# Designing a minibinder for lipoate–protein ligase

The target is lipoate–protein ligase from the TACK group, possibly a single domain of it: MRRTSMGKTLKVEMTMNVSEGRIVNVTISGDFFAYPSETLEELELEIRGKTVEEALKIIDDYEGRVKLVGASLQDVKQLIQQAGREKPDRKSPA

The starting binder: SNSDLPTVEDYINYGRQVIEAKNAIGGAPPARRLRLFKKLIKFLEKRLKELEESEDPEVKKNRKNLVRMFKEILKMLREEVKEAEEEQ

Backbone model:
């Protein structure tokens, strides 16, 4: 099920396997700068298949490996937690 | 909601974060530095426009100082772009 969480300059879109409580996919986007940009893509891939709790620990491991402007990894953690608690979006893409 | 608008602290943090990113980028090859500094300039110009148009009372009180800070950082970034262009 797809879930969207929004911050000031940051959006997290997350699909979860509800029966397993595991993240299927996550996309981190918004009006922010990231360097290296590849490192955020690596983070997105690493948290696939993880629980929200496991994903938060993985995000902590990325601290210092990516420089963010207009956002923080703490913001990403908060948005992932919110997405894990919120009701699914009305319609998933086909 | 109104809580989603940037605060004075957010604008100060944008400035700090840009300086940290600028320093991290400084070790990259000239072509990469040029591209990345141009992206930082675009980010900061967008935030500067938002800052100048903000209706937040605390932002309005601090607007002159925040704009001065942003323009100083933009000047530094534009010099970095010129230097990277000359190295190519």

No experiment backs the structures or binding outcomes here; all are predictions.

## Around the target's Asp31 and Phe33

Round 1 gives the binder arginine in place of Lys46, a helix 2 residue that packs and forms a salt bridge with the target's Asp31, and isoleucine in place of Leu74, which has no steady target contact from helix 3. Would this be a step backward?

No, it is a predicted step forward, and becomes the running best. Arg46 keeps the salt bridge, while Ile74 stays clear. Arginine's broad guanidinium group may suit the carboxylate, though neither mutation is tested alone.

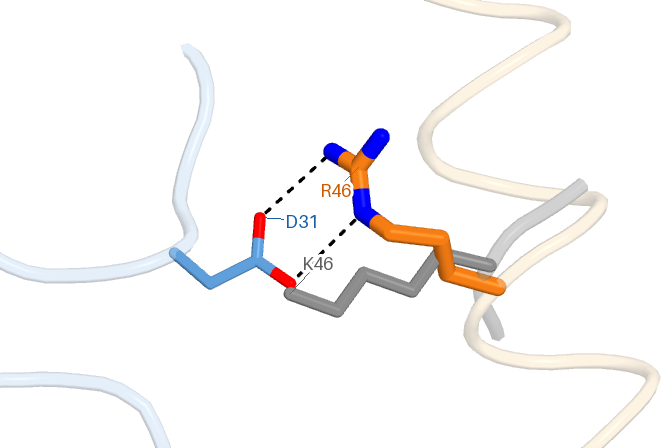
Arginine in place of Lys46 beside Asp31, with the old side chain gray, the new orange and target residues blue. Dashes in these pictures mark polar contacts in a single prediction; the discussion ignores those that don't recur across predictions.

Round 2 puts histidine in place of Ile25, which packs from helix 1 against the target's Phe33 and Tyr35, and phenylalanine in place of helix 2's Arg47, another salt-bridge partner of Asp31. Does this bring about stronger binding?

No, predicted binding weakens sharply, and no reliable pose emerges. A more polar group against aromatic rings and a lost charge pair could both contribute.

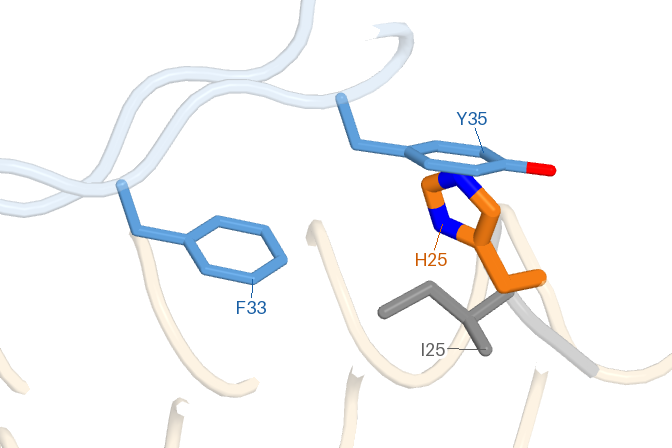
Histidine in place of Ile25, overlaid on the earlier pose by target Phe33 and Tyr35.

Round 3 tries lysine in place of Ala28, a loop residue grazing the target's Tyr35, and valine in place of Phe43, which rests on the target's Val69 and Gly70 from helix 2. Should this count as a gain-of-binding variant?

No, it loses much predicted binding and cannot be placed confidently. Valine may be too short to cover the ring's surface.

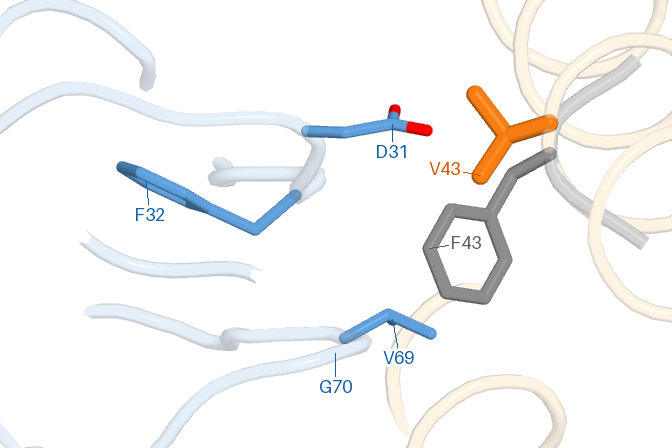
Valine in place of Phe43, overlaid on the earlier pose near target Asp31, Phe32, Val69 and Gly70.

Round 4 brings proline in place of Ser3, a loop residue brushing the target's Lys8, and glutamate in place of helix 2's Arg32, which has no steady contact. How would binding shift?

It is predicted to strengthen, giving a new running best. Pro3 still brushes Lys8, Glu32 just reaches the target's Tyr35, and binder Arg47 now packs on target Thr9. These light contacts do not clearly explain the gain.

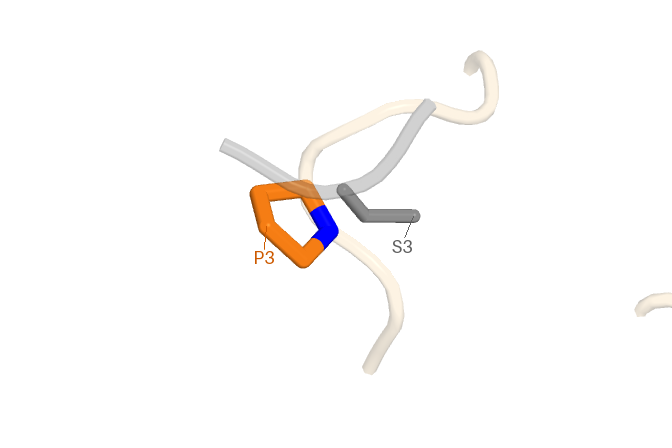
Proline in place of Ser3, with no target residue near enough to draw.

Round 5 puts aspartate in place of helix 1's Ala24, leucine in place of Phe43 and valine in place of Arg47. On the target, the alanine touches Tyr35 and Lys67; the phenylalanine, Phe32, Val69 and Gly70; and the arginine, Thr9 and Asp31. Does this raise binding?

It doesn't; it lowers predicted binding greatly. Asp24 adds a salt bridge to Lys67, and binder Tyr14 and Glu20 gain packing, but Leu43 reaches only Phe33 and Val47 loses contact. Those losses probably outweigh the additions.

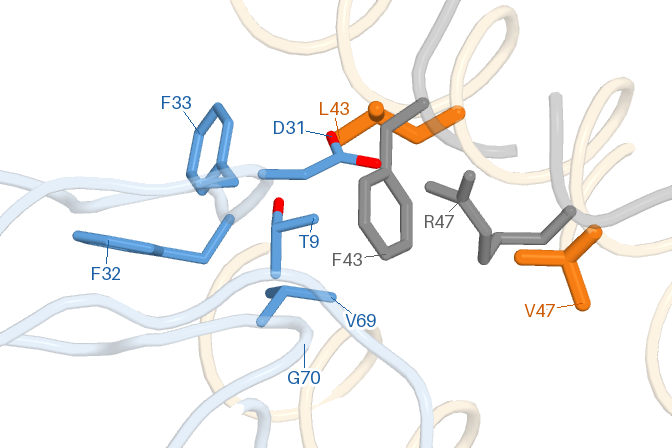
Leucine in place of Phe43 and valine in place of Arg47, near target Thr9, Asp31, Phe32, Phe33 and Val69.

## The target's Gly70 loop and nearby strands

Round 6 combines proline in place of Leu5, a loop residue grazing target Lys8, asparagine in place of Arg47, the partner of Thr9 and Asp31, and tyrosine in place of Gln17. This helix 1 glutamine packs on the target's Leu68 and Val69 and hydrogen-bonds to the backbone of Gly70 and Ala71. Would you agree that the variant beats the running best?

Disagree; it is predicted to bind far worse, without a dependable pose. Tyrosine probably cannot reproduce glutamine's backbone bonds, though the other mutations may share the blame.

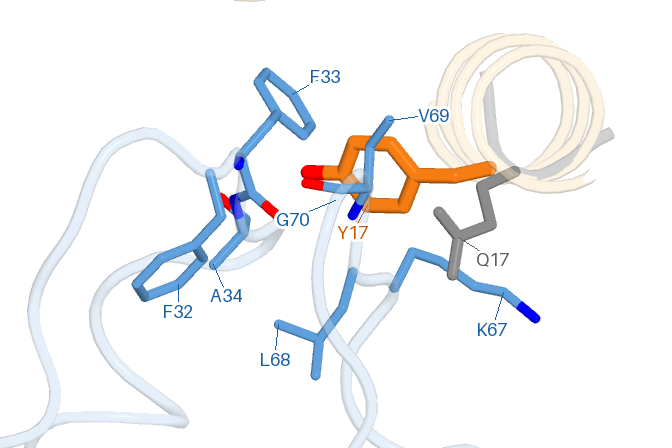
Tyrosine in place of Gln17, overlaid on the earlier pose near target Phe33, Leu68, Val69 and Gly70.

Round 7 tries tryptophan in place of the backbone-bonding Gln17 and methionine in place of Glu32, which skims target Tyr35. Would this set the binder back?

Yes, predicted binding worsens greatly, and placement becomes uncertain. The bulky indole likely fits poorly where a slim amide meets the backbone.

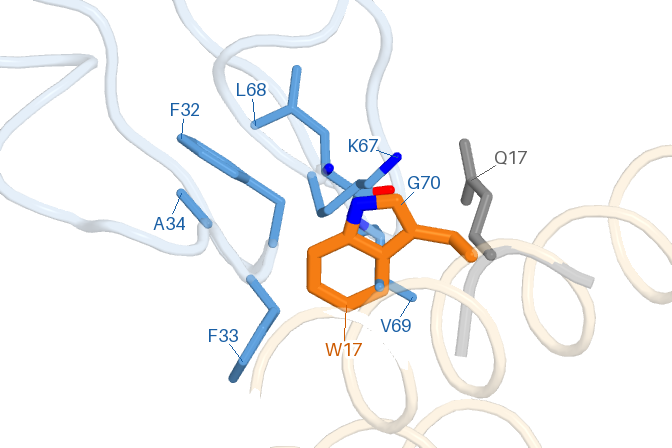
Tryptophan in place of Gln17, overlaid on the earlier pose near target Phe33, Leu68, Val69 and Gly70.

Round 8 introduces glutamate in place of Pro6, a loop residue lightly touching target Lys8, isoleucine in place of Gln17 at the Gly70 loop, and glutamine in place of Phe43 on Phe32, Val69 and Gly70. Does stronger binding result?

No, predicted binding is much weaker, with no trustworthy pose. Isoleucine's side chain cannot hydrogen-bond and glutamine lacks a ring, so two contacts probably suffer together.

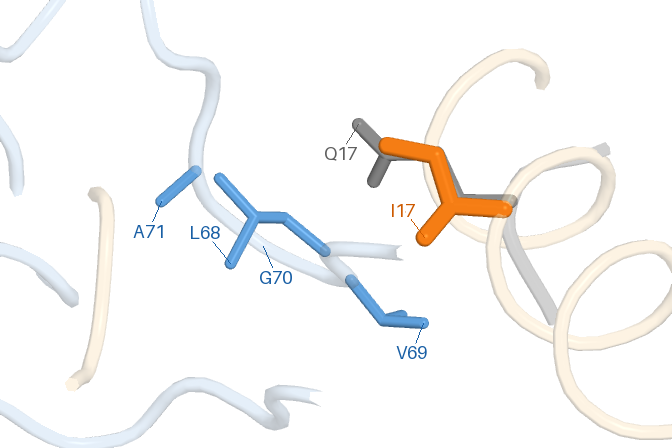
Isoleucine in place of Gln17, overlaid on the earlier pose by target Leu68, Val69, Gly70 and Ala71.

Round 9 puts glutamine in place of Pro3, at the edge of target Lys8, and tyrosine in place of Leu40, which packs from helix 2 on target Phe33. Is this a gain-of-binding variant?

No, the predicted loss is large and the pose unresolved. Tyrosine may crowd a space that leucine fits.

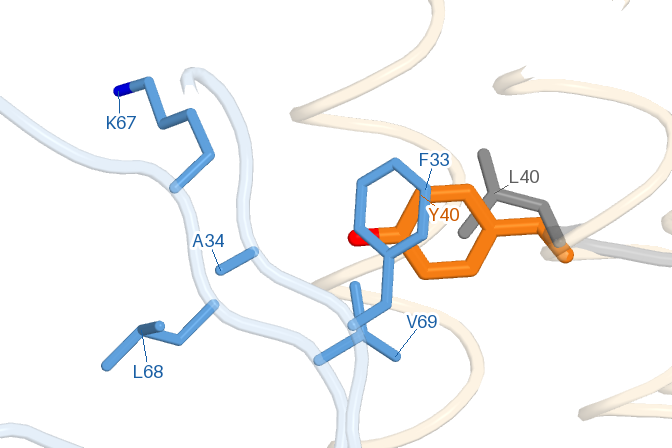
Tyrosine in place of Leu40, overlaid on the earlier pose near target Phe33, Lys67 and Val69.

In round 10, the binder takes glutamate in place of Gln17, which bonds to Gly70 and Ala71, and glutamine in place of Arg47, which meets Thr9 and Asp31. Which way would binding move?

It would likely weaken a great deal. Glu17 keeps Val69 and the Gly70 bond but loses Leu68 and Ala71; Gln47 only grazes Asp31. Binder Asp10 gains packing on Lys8. Unlike an amide, a carboxylate cannot donate hydrogen bonds, which may matter alongside the lost salt bridge.

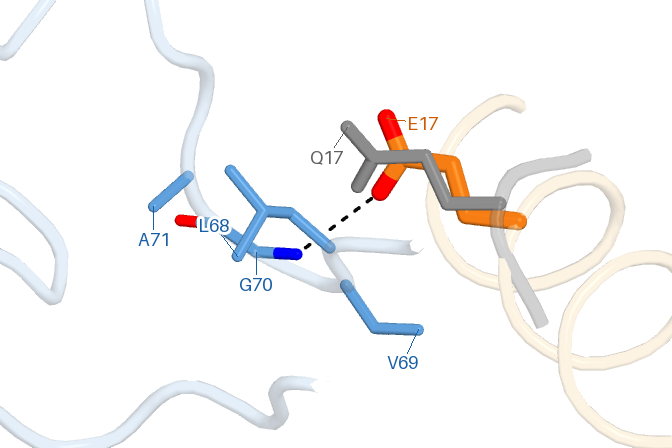
Glutamate in place of Gln17 beside target Leu68, Val69, Gly70 and Ala71.

## The target strand from Asp31 to Tyr35

Round 11 uses glutamate in place of Ala28, which grazes Tyr35, and tyrosine in place of Arg46, which pairs with Asp31. Can you say whether this raises binding?

It doesn't; predicted binding is about flat, so the running best stands. Glu28 packs and hydrogen-bonds with Tyr35, while Tyr46 loses contact. Binder Arg47 also loses Thr9 and its salt bridge, and binder Ala21 leaves Phe33. The new bond may offset these losses.

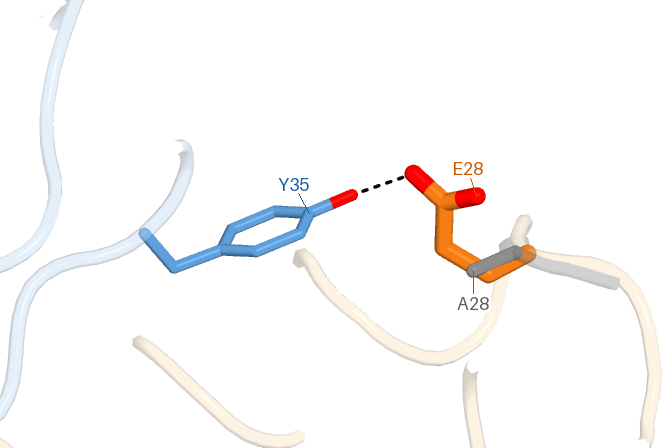
Glutamate in place of Ala28 beside target Tyr35.

Round 12 combines alanine in place of helix 1's Val18, serine in place of helix 2's Leu36 and tyrosine in place of Phe43. On the target, the valine packs on Val69; the leucine, on Phe33 and Tyr35; and the phenylalanine, on Phe32, Val69 and Gly70. Someone claims this binds better than the running best. Agree or disagree?

Agree; it is predicted to bind better and is carried forward. Tyr43 packs on Asp31, Phe32, Phe33 and Val69 and hydrogen-bonds to Val69's backbone. Ala18 barely reaches Val69, and Ser36 keeps only Tyr35. Binder Glu32 now packs and hydrogen-bonds with Tyr35, while Arg47 leaves Thr9. Adding a hydroxyl while keeping the ring plausibly helps, but that mutation is not isolated.

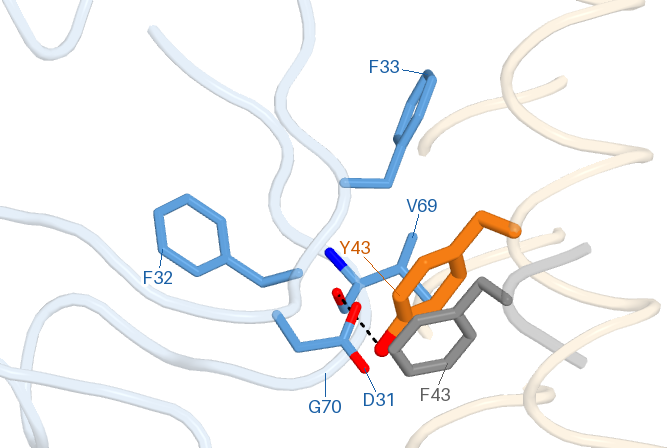
Tyrosine in place of Phe43 among target Asp31, Phe32, Phe33, Val69 and Gly70.

Round 13 tries valine in place of Ile25, which lies on Phe33 and Tyr35, and tyrosine in place of Leu40, also on Phe33. Is this a step backward?

Yes, a large one in prediction, with no convincing pose. Tyr40 also featured in round 9, which points toward crowding, though the shorter valine may pack less well too.

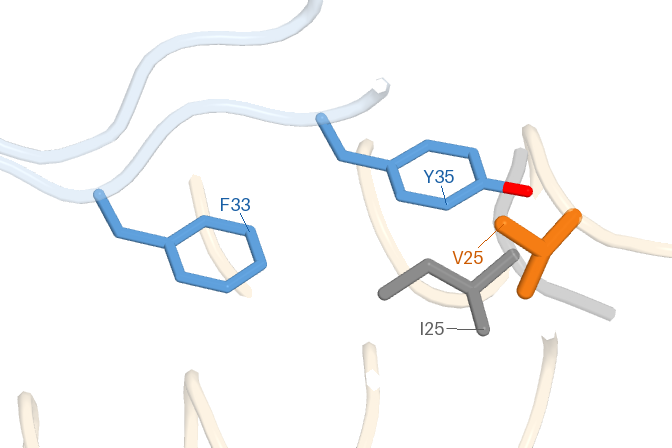
Valine in place of Ile25, overlaid on the earlier pose by target Phe33 and Tyr35.

Round 14 puts arginine in place of Tyr43, the ring spanning Asp31 to Phe33 and Val69, and lysine in place of Arg47, now hydrogen-bonded to Asp31's backbone. Does binding grow stronger?

No, predicted binding falls steeply and the pose shifts. Arg43 bonds to Phe32's backbone and packs on Phe33, and Lys47 forms a salt bridge with Asp31. Binder Tyr14 and Gln17 give up their Gly70 contacts and meet Phe33, suggesting that the ring helps hold the binder in register.

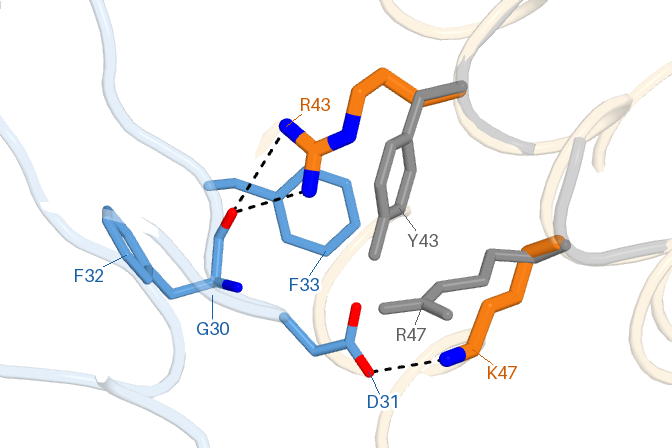
Arginine in place of Tyr43 and lysine in place of Arg47 near target Asp31, Phe32 and Phe33, with the old binder overlaid on the new pose.

Round 15 brings asparagine in place of Leu5, which brushes Lys8, and lysine in place of Glu32, which packs and hydrogen-bonds with Tyr35. Should we expect a gain in binding?

No, predicted binding drops heavily, leaving no credible pose. Lysine cannot accept a hydrogen bond as glutamate can, but the starting design docks with arginine there, so the loop mutation may matter too.

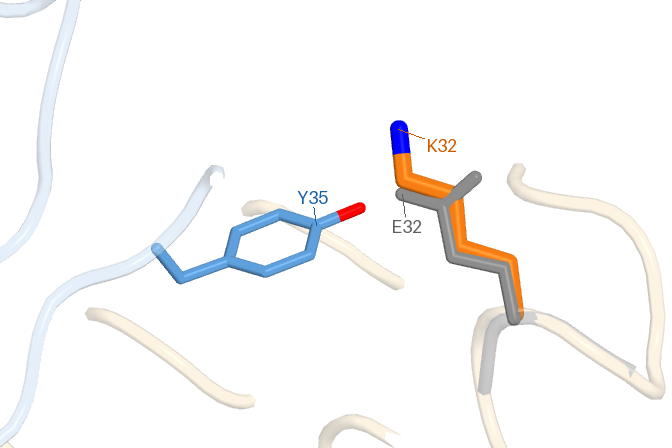
Lysine in place of Glu32, overlaid on the earlier pose by target Tyr35.

Round 16 uses glycine in place of Leu5, near Lys8, and serine in place of helix 1's Ala21, which lightly touches the target's Phe33, Lys67 and Val69. How would binding respond?

It would likely weaken greatly. Neither new residue holds a contact, the pose shifts, and binder Lys39 and Tyr43 lose Phe33 and Asp31, respectively. The faint original contacts hardly explain so large an effect.

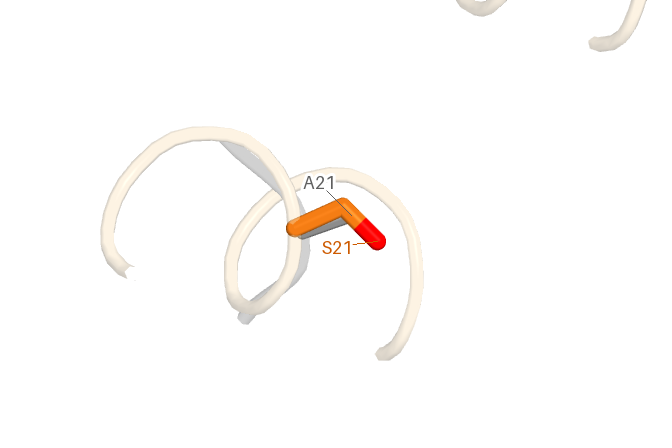
Serine in place of Ala21, with the old binder overlaid on the new pose and no target residue near enough to draw.

Round 17 puts methionine in place of Gln17 and valine in place of Tyr43, both of which pack on Val69 and hydrogen-bond to target backbone. Does this raise binding?

It doesn't; predicted binding is far lower and the docking uncertain. Neither replacement offers a comparable hydrogen-bonding group, a likely cause.

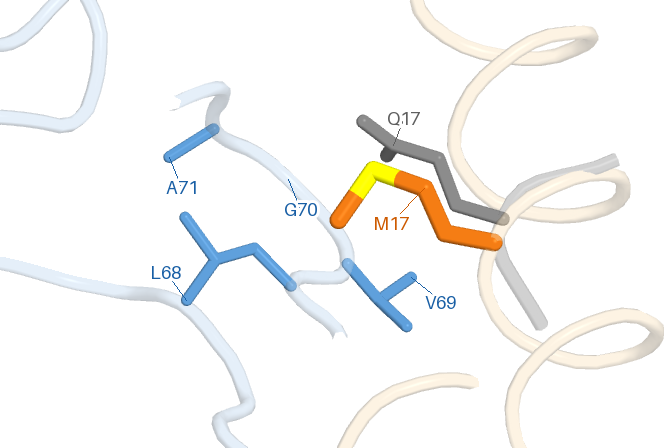
Methionine in place of Gln17, overlaid on the earlier pose by target Leu68, Val69, Gly70 and Ala71.

Round 18 gives helix 2 threonine in place of Ser36, which touches Tyr35, plus arginine in place of Lys39 and alanine in place of Leu40, both packed on Phe33. Would you agree that this outdoes the running best?

Disagree; it is predicted to bind far worse, and no pose is secure. Alanine may leave a gap against Phe33, although the neighboring mutations could contribute.

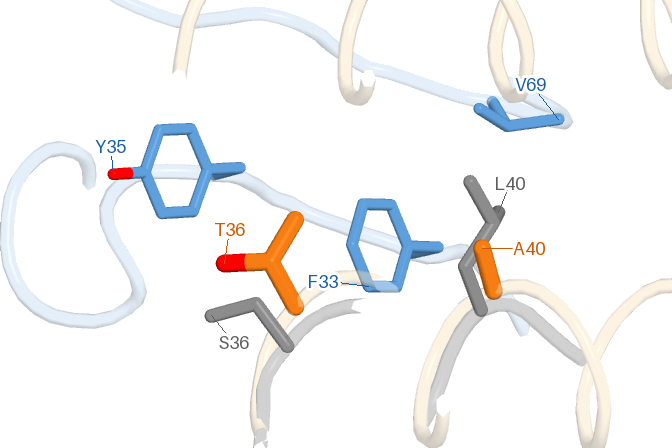
Threonine in place of Ser36 and alanine in place of Leu40, overlaid on the earlier pose near target Phe33, Tyr35 and Val69.

## What the target wants

The best design comes from round 12 and retains the mutations of rounds 1 and 4. It has a confidently modelled interface and is predicted to bind far better than the starting binder.

Its sequence: SNPDLPTVEDYINYGRQAIEAKNAIGGAPPAERLRSFKKLIKYLERRLKELEESEDPEVKKNRKNLVRMFKEIIKMLREEVKEAEEEQ

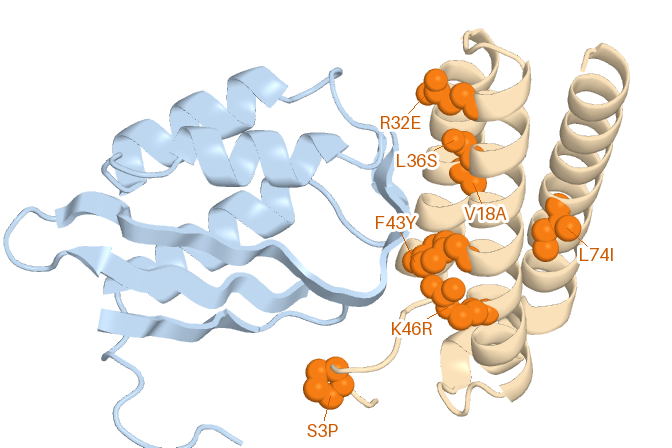
The final complex, with the target pale blue, the binder pale orange and side chains that differ from the start as orange spheres.

Because every round combines mutations, preferences at single positions are inferences. The predictions favor glutamine at binder position 17 to bond with the target's Gly70–Ala71 backbone, and an aromatic ring at 43, particularly tyrosine, to bridge Phe32 and Val69. They favor medium-sized aliphatic side chains, Ile25 and Leu40, against target Phe33, and a glutamate within bonding reach of target Tyr35. Arginines at 46 and 47 suit target Asp31, although the salt bridges are lost in one variant without a net predicted cost. Binder Asp10 pairs with Lys8, Tyr14 covers Gly70, and Ala24, Ser36 and Lys39 complete the packing.

The predictions argue against replacing Gln17 or Ile25, removing the ring at 43, and making position 40 much larger or smaller. Every variant that replaces Arg47 or Leu5 also fares far worse, so both are best kept, even though Leu5 scarcely touches the target.